# Minibinder designs against an HTH asnC-type domain-containing protein

Target, HTH asnC-type domain-containing protein: MDRPALDAIDEKIIAELTRNARLSHAELGQRVLLSRNAVRQRIDRLERQGHIRGYTLVRGGHEDEDIASALVLVYREDRLRGGEVLAALKRIPEVVICDVLSGEFDLMVRIEARSLERVQGIWEQIAQMPGVRDTVTALTLARVVSRPRG

Starting binder: GDFKLEESEHEVKGIKYKLYIESEDGEPSLTAVIRLSKKNSKEAVDAVFKALDKNLKEFKEEYLQ

This is the structural model for those sequences.
Amino acid sequence: MDRPALDAIDEKIIAELTRNARLSHAELGQRVLLSRNAVRQRIDRLERQGHIRGYTLVRGGHEDEDIASALVLVYREDRLRGGEVLAALKRIPEVVICDVLSGEFDLMVRIEARSLERVQGIWEQIAQMPGVRDTVTALTLARVVSRPRG
Amino acid sequence: GDFKLEESEHEVKGIKYKLYIESEDGEPSLTAVIRLSKKNSKEAVDAVFKALDKNLKEFKEEYLQ
């Protein structure tokens, strides 16, 4: 779908809303030097044209949950030249990136899951897929929690 | 701001991994870097994930109390 180009003011509005989607049109106007109504009209247009496809929220109650990240390098069997491994990976919600590496059709798969147990299960699922010759996995756990509670 | 890095090396059932504890401006995080292969036995993989879970719980207790 072709979308009209963004101008500099449009881009600034999107950047400000990306940082804080609860900004009022008046507050946005002060930041981009437009009236409240001009901001509203620009946002309405950005939404119609698909430059802003929607808004979401970050739900509370998940602060104690861990996010585990794994990088799985997959060596495929060259049997039948199928994309069956790629199709199977697309059905795993925790697979957030899958890159085809040049030259040998190896894959680099990034997994993000809410527990180490789930990471292990996904890794085992990938390792046992038809068409997977071998895997090499790097697992990265990152935990960033040290916030004062106000 | 302040930055600190602590690292340690571990081995469980022949699988080696490194732990990194990074702290920037009082914001600690834990990273485990490990190589897992299809050639590793299920027993060894189960043991290393159990050890990683223990490492995470110890990190939470030490840095997040």
């Amino acid at each position: 779908m072709d979308r009209p180009a963004l101008d500099a003011i449009d881009e600034k509005i999107i950047a400000e809303l990306t940082r804080n989607a609860r900004l009022s049109h008046a507050e946005l106007g002060q930041r981009v030097l437009l009236s409240r109504n001009a901001v509203r009209q620009r946002i309405d247009r950005l939404e119609r044209q698909g430059h802003i496809r929607g808004y979401t929220l970050v739900r509370g109650g998940h602060e104690d949950e861990d996010i585990a990240s794994a990088l799985v390098l997959v060596y495929r069997e060259d049997r039948l030249r199928g994309g069956e491994v790629l199709a199977a990976l697309k059905r795993i919600p925790e697979v957030v990136i899958c890159d085809v590496l040049s030259g040998e059709f190896d894959l680099m798969v990034r997994i993000e899951a809410r527990s180490l147990e789930r990471v292990q299960g996904i890794w085992e699922q990938i390792a046992q897929m038809p068409g997977v010759r071998d895997t090499v996995t790097a697992l990265t756990l990152a935990r960033v929690v040290s916030r004062p509670r106000g | 701001g302040d930055f600190k890095l602590e690292e340690s090396e571990h081995e469980v059932k022949g699988i080696k991994y490194k732990l990194y504890i990074e702290s920037e401006d009082g914001e600690p995080s834990l990273t485990a870097v490990i190589r897992l292969s299809k050639k590793n036995s299920k027993e060894a993989v189960d043991a290393v994930f159990k050890a990683l879970d223990k490492n995470l719980k110890e990190f939470k207790e030490e840095y997040l109390q």

All structures and changes in binding described here were predicted by computer, not measured.

Design 1. The starting binder received I34V in its third strand and L56K in its helix. I34 had only grazed target T137, and L56 target D66. Predicted binding was improved, and both mutations were carried forward. V34 made a backbone hydrogen bond with target T137, while K56 formed a salt bridge with target D66 and lay against target L141. Binder A32, V33 and L36 gained contacts with target L141, A138 and T135, respectively. Closer strand pairing and the new charge pair may both have helped, but their effects were not separated.

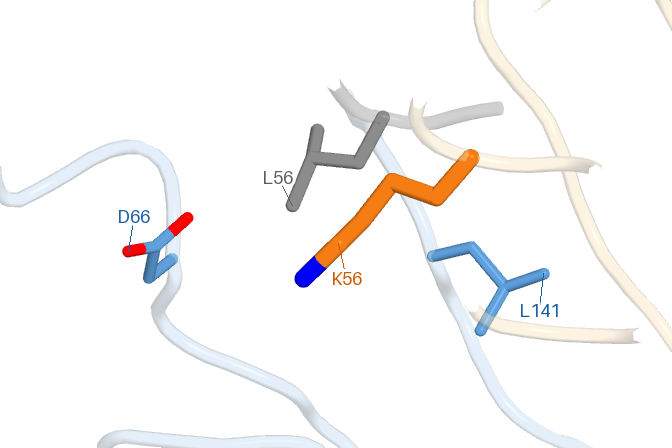
L56K with target D66 and L141, showing the old side chain in gray, the new one in orange and target residues in blue. Throughout, dashed lines are the polar contacts of just the one model drawn; the text counts only contacts that most of the models share.

Design 2. L30F changed a strand leucine that touched target L141 and made backbone hydrogen bonds with target L141 and A142. Predicted affinity was lower than for design 1. F30 still touched L141 but lost the hydrogen bond to it. Binder V33 and S37 lost contact with target A138 and D134, although K56 gained a hydrogen bond to the backbone of target I67. The bulky ring may have disturbed the alignment of the strands.

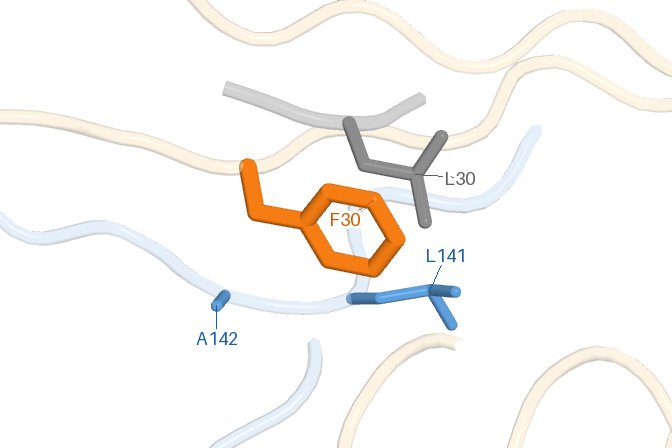
L30F with target L141 and A142.

Design 3. L30V changed the same leucine beside target L141, and F59M replaced a helix phenylalanine resting on target A142. Predicted binding was reduced relative to design 1. V30 preserved the backbone pairing and touched both target residues, but M59 had no lasting contact. Binder V45 gained target Q120, while F49 lost target L116. Losing the aromatic contact is a plausible cause, though the shorter valine may have contributed.

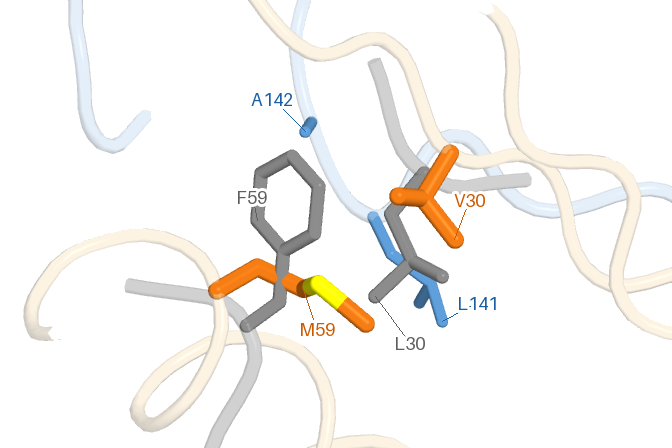
L30V and F59M with target L141 and A142.

Design 4. E27Y and V34S altered the third strand, where E27 had brushed target V144 and V34 had paired with the backbone of target T137. Compared with design 1, predicted affinity was lower. Y27 reached target V145 and S34 kept the backbone bond, but binder S37 lost target D134. Serine favors strands less than valine does, which could have outweighed any benefit from the tyrosine.

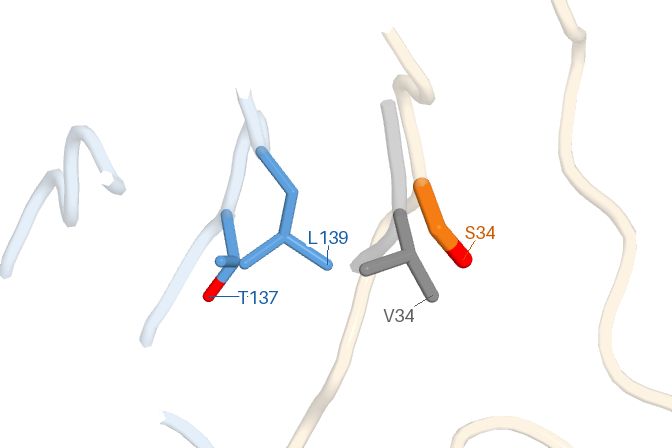
V34S with target T137 and L139.

Design 5. K56Y replaced the lysine that formed a salt bridge with target D66 and touched target L141. Predicted binding was reduced against design 1. Y56 hydrogen-bonded to D66 and lay against target D66, L141 and A142, while binder V33, L36 and S37 lost contacts along the target strand. A neutral hydrogen bond was probably a poor substitute for the charge pair, and the ring may have shifted the binder.

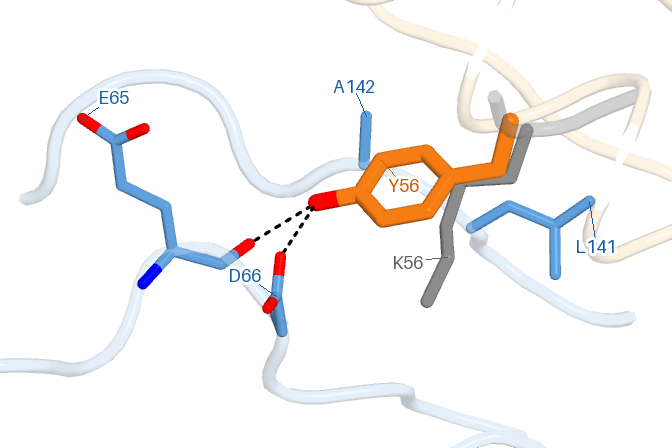
K56Y with target E65, D66, L141 and A142.

Design 6. L30Y and L52P replaced a strand leucine and a helix leucine that both touched target L141. Predicted affinity was far lower than for design 1. The binder could not be placed reliably on the target, so its new contacts were unknown. Proline lacks the backbone hydrogen that a helix needs and may have disrupted the fold, while tyrosine may have crowded the strand.

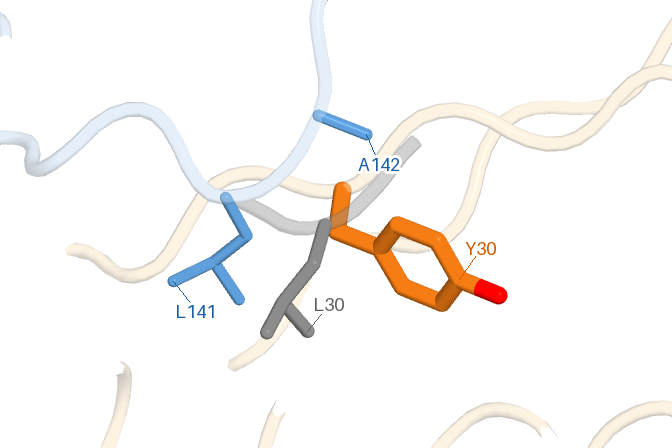
L30Y with target L141 and A142.

Design 7. L52Y alone changed the helix leucine next to target L141. Predicted binding was essentially unchanged, and design 1 remained the best design so far. Y52 kept that contact and extended to target L139. The position appeared to have room for an aromatic ring, although the extra contact brought no clear benefit.

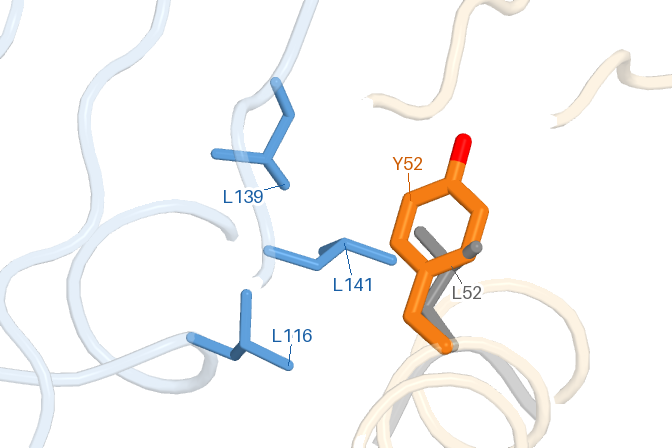
L52Y with target L116, L139 and L141.

Design 8. V34N was combined with D53F. V34 had paired with target T137, and D53 had made only marginal contact with target L116. Predicted binding was greatly reduced from design 1. N34 retained the backbone bond and F53 settled against L116, but binder K56 exchanged its salt bridge with target D66 for a hydrogen bond to the backbone of target L141. That loss, or asparagine's weak preference for strands, could explain the drop.

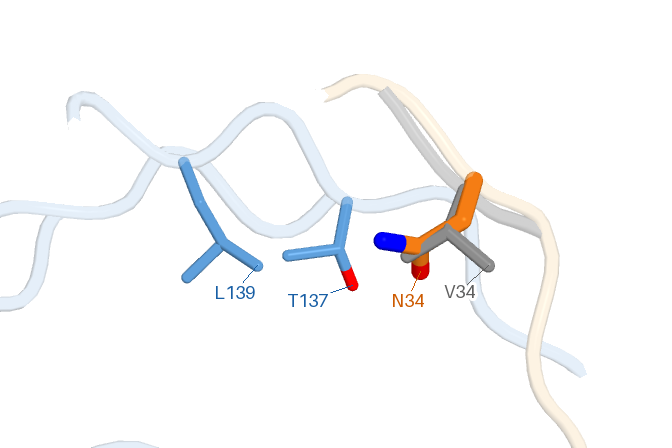
V34N with target T137 and L139.

Design 9. S37L changed a loop serine touching target D134, and F49Y changed a helix phenylalanine lying against target L116 and Q120. The pair gave much lower predicted affinity than design 1. L37 still touched D134, while Y49 kept Q120 but lost L116. The added hydroxyl may have suited this partly hydrophobic patch poorly, and leucine may have been a poor neighbor for an aspartate.

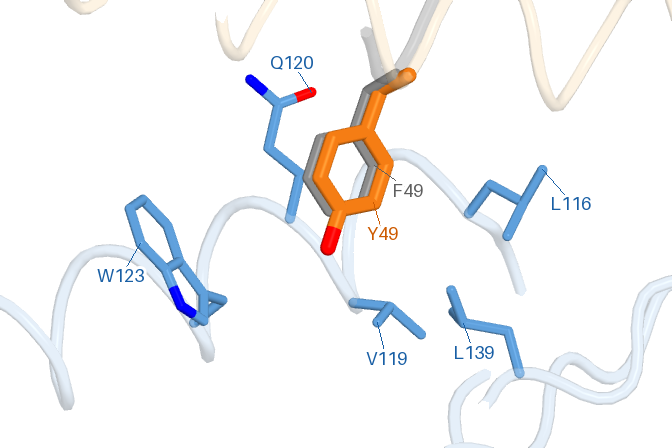
F49Y with target L116, V119, Q120, W123 and L139.

Design 10. P28A replaced a strand proline resting against target V144, and N40H changed a loop residue with no persistent target contact. Predicted binding was improved over design 1, making this the best design so far, with both mutations kept. A28 formed a backbone hydrogen bond with V144, and binder G26 formed one with target S146. H40 made no lasting contact. Removing proline frees a backbone NH, so longer strand pairing was the likely cause, although P28A was not tried alone.

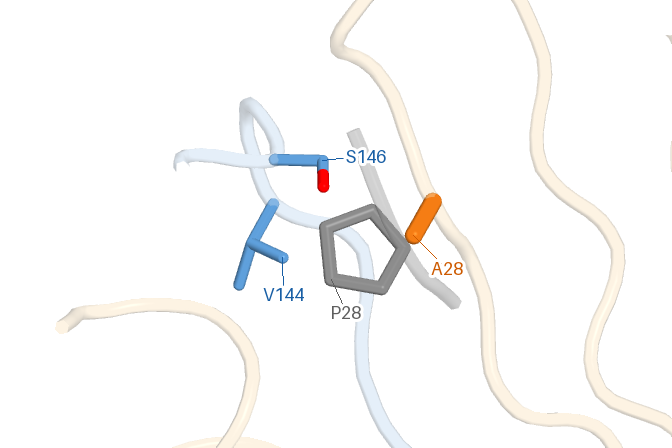
P28A with target V144 and S146.

Design 11. V33M and K42M replaced a valine touching target A138 and a lysine in a salt bridge with target E124. Predicted affinity was lower than for design 10. Each methionine touched the same partner as before, but the salt bridge was gone. Its loss may have dominated, even though binder D46 no longer sat near the like-charged E124 and binder K60 gained a hydrogen bond to the backbone of target E65.

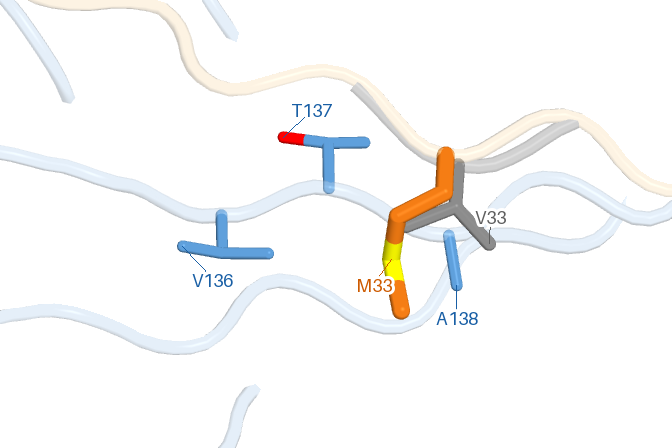
V33M with target V136, T137 and A138.

Design 12. S29V changed a strand serine lying against target R143. Predicted binding stayed about level with design 10, and the mutation was not kept. V29 touched the same arginine, and binder Y63 came against target V144. Valine's preference for strands apparently added little here.

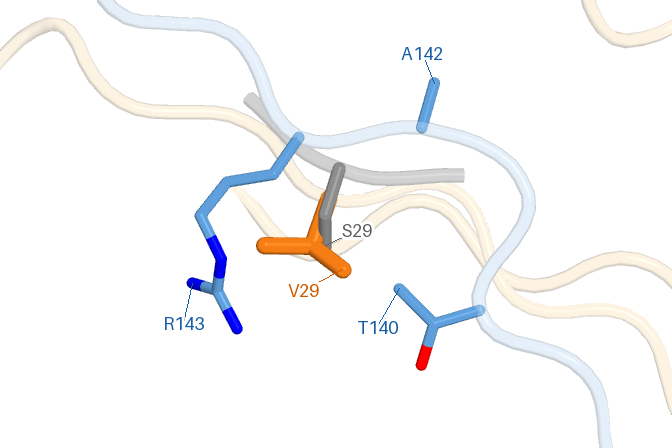
S29V with target T140, A142 and R143.

Design 13. K42R and L52Q altered the helix, where K42 had paired with the charge of target E124 and L52 had touched target L141. Relative to design 10, predicted binding was reduced. R42 hardly reached E124, while Q52 stayed against L141. Binder V45 and F49 gained contacts with target Q120 and V119. Keeping a positive charge did not preserve the salt bridge, and a polar amide beside the target leucine may have added to the cost.

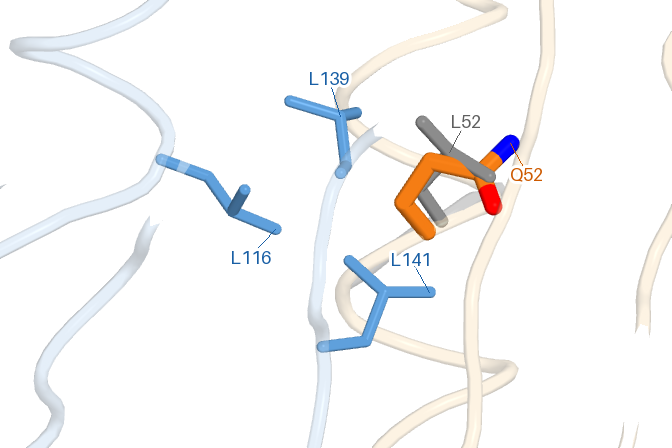
L52Q with target L116, L139 and L141.

Design 14. L19A shortened a second-strand leucine that grazed target L141, and Y63N replaced a helix tyrosine in faint contact with target V144, V145 and S146. Predicted affinity was lower than for design 10. A19 had no stable target contact, N63 touched V144, and binder F49 gained target V119. These contacts did not explain the result; the smaller side chains may have weakened the binder's own packing.

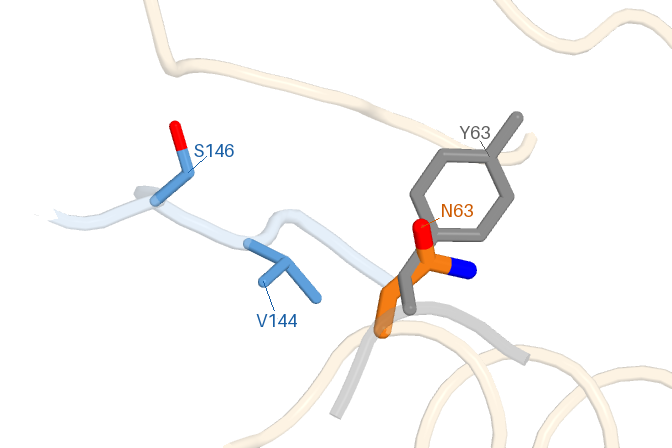
Y63N with target V144 and S146.

Design 15. K38P replaced a loop lysine that hydrogen-bonded to the backbone of target V132. Predicted affinity was higher than for design 10, and this became the best design so far. P38 nestled against target A127, V132 and R133. Binder F49 gained target V119, while R35 lost target V136. Proline probably fitted this surface more closely, and may also have stiffened the loop in a useful shape.

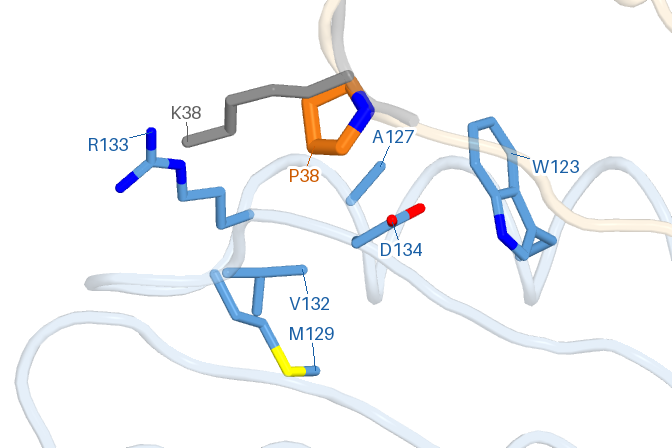
K38P with target W123, A127, M129, V132, R133 and D134.

Design 16. K13M changed a loop lysine with no regular target contact, and S29V again replaced the serine beside target R143. Predicted binding was effectively unchanged from design 15, so neither was carried forward. M13 found no steady partner and V29 touched the same arginine, consistent with an interface that had changed little.

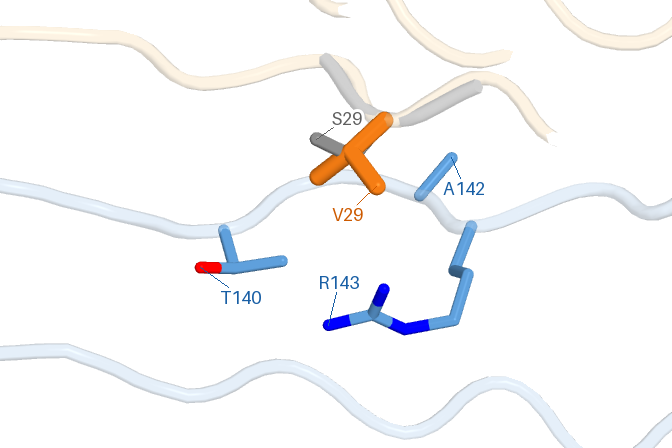
S29V with target T140, A142 and R143.

Design 17. D53E and K60L changed helix residues that had, respectively, brushed target L116 and rested on target A142. Predicted affinity was about the same, leaving design 15 as the best design so far. The longer E53 reached L116 more fully and L60 kept A142, while binder K39 came near the like-charged target R133. Small gains and costs may have cancelled, and position 60 did not appear to need a charge.

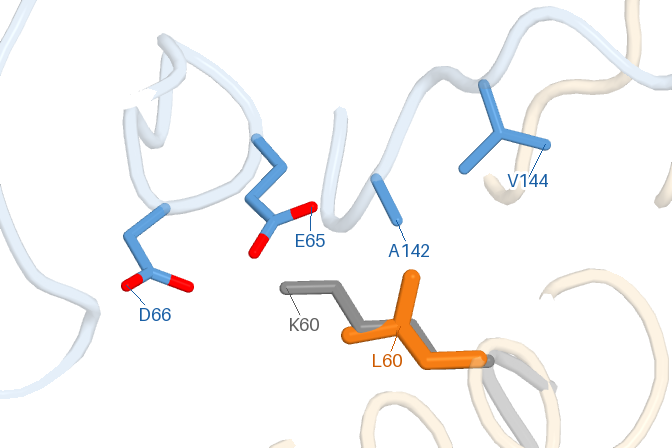
K60L with target E65, D66, A142 and V144.

Design 18. K56Y was made in design 15, where the lysine still formed a salt bridge with target D66 and touched target L141. Predicted binding was reduced. Y56 hydrogen-bonded to D66 and contacted target D66, L141 and A142, while binder K60 lost A142. As in design 5, broader contact apparently did not compensate for the missing charge.

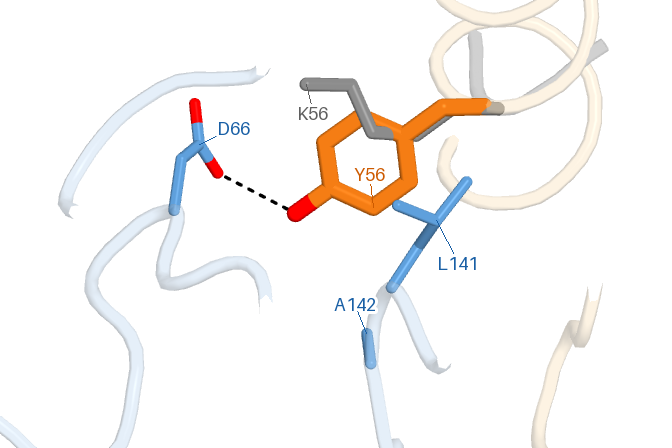
K56Y with target D66, L141 and A142.

Design 15 was the best overall. It carried P28A, I34V, K38P, N40H and L56K, and its predicted binding was greatly improved over the starting binder, with a confidently modelled interface.

Final binder: GDFKLEESEHEVKGIKYKLYIESEDGEASLTAVVRLSPKHSKEAVDAVFKALDKNKKEFKEEYLQ

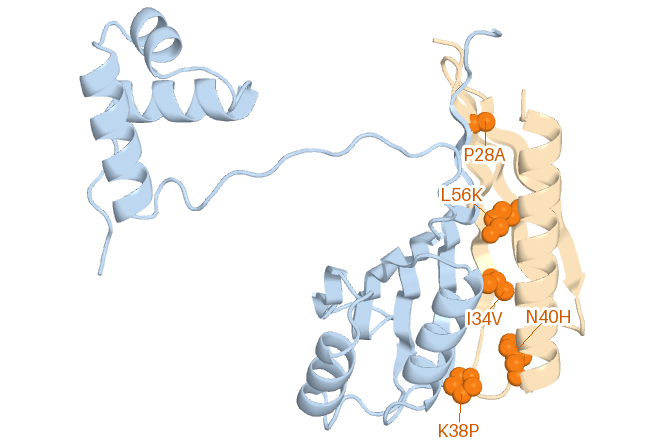
The final complex, with the target in pale blue, the binder in pale orange and side chains that differ from the start as orange spheres.

The predictions favored a binder strand paired along the target from T135 to S146, through the backbones of binder G26, A28, L30, A32, V34 and L36. Position 28 appeared to need a free backbone NH. Leucine was preferred to phenylalanine at 30, and designs with valine at 34 fared better than those with serine or asparagine, though always alongside other mutations. In the following loop, proline at 38 suited target A127, V132 and R133.

The favored side chains covered the target's hydrophobic patches. Binder L30, A32 and L52 surrounded target L141, L36 and V45 met target W123, F49 lay against target L116, V119 and Q120, and F59 covered target A142 and V144. Binder lysines at 56 and 42 complemented target D66 and E124, with the clearest evidence for K56. Valine at 29, tyrosine at 52, and glutamate at 53 with leucine at 60 were tolerated without predicted gain.

The predictions argued most directly against an aromatic ring at binder position 30 or 56. Combined mutations also suggested avoiding proline within the pairing strand or helix, polar residues at 34, a hydroxyl at 49, replacement of K42 or F59, and trimming of L19 and Y63.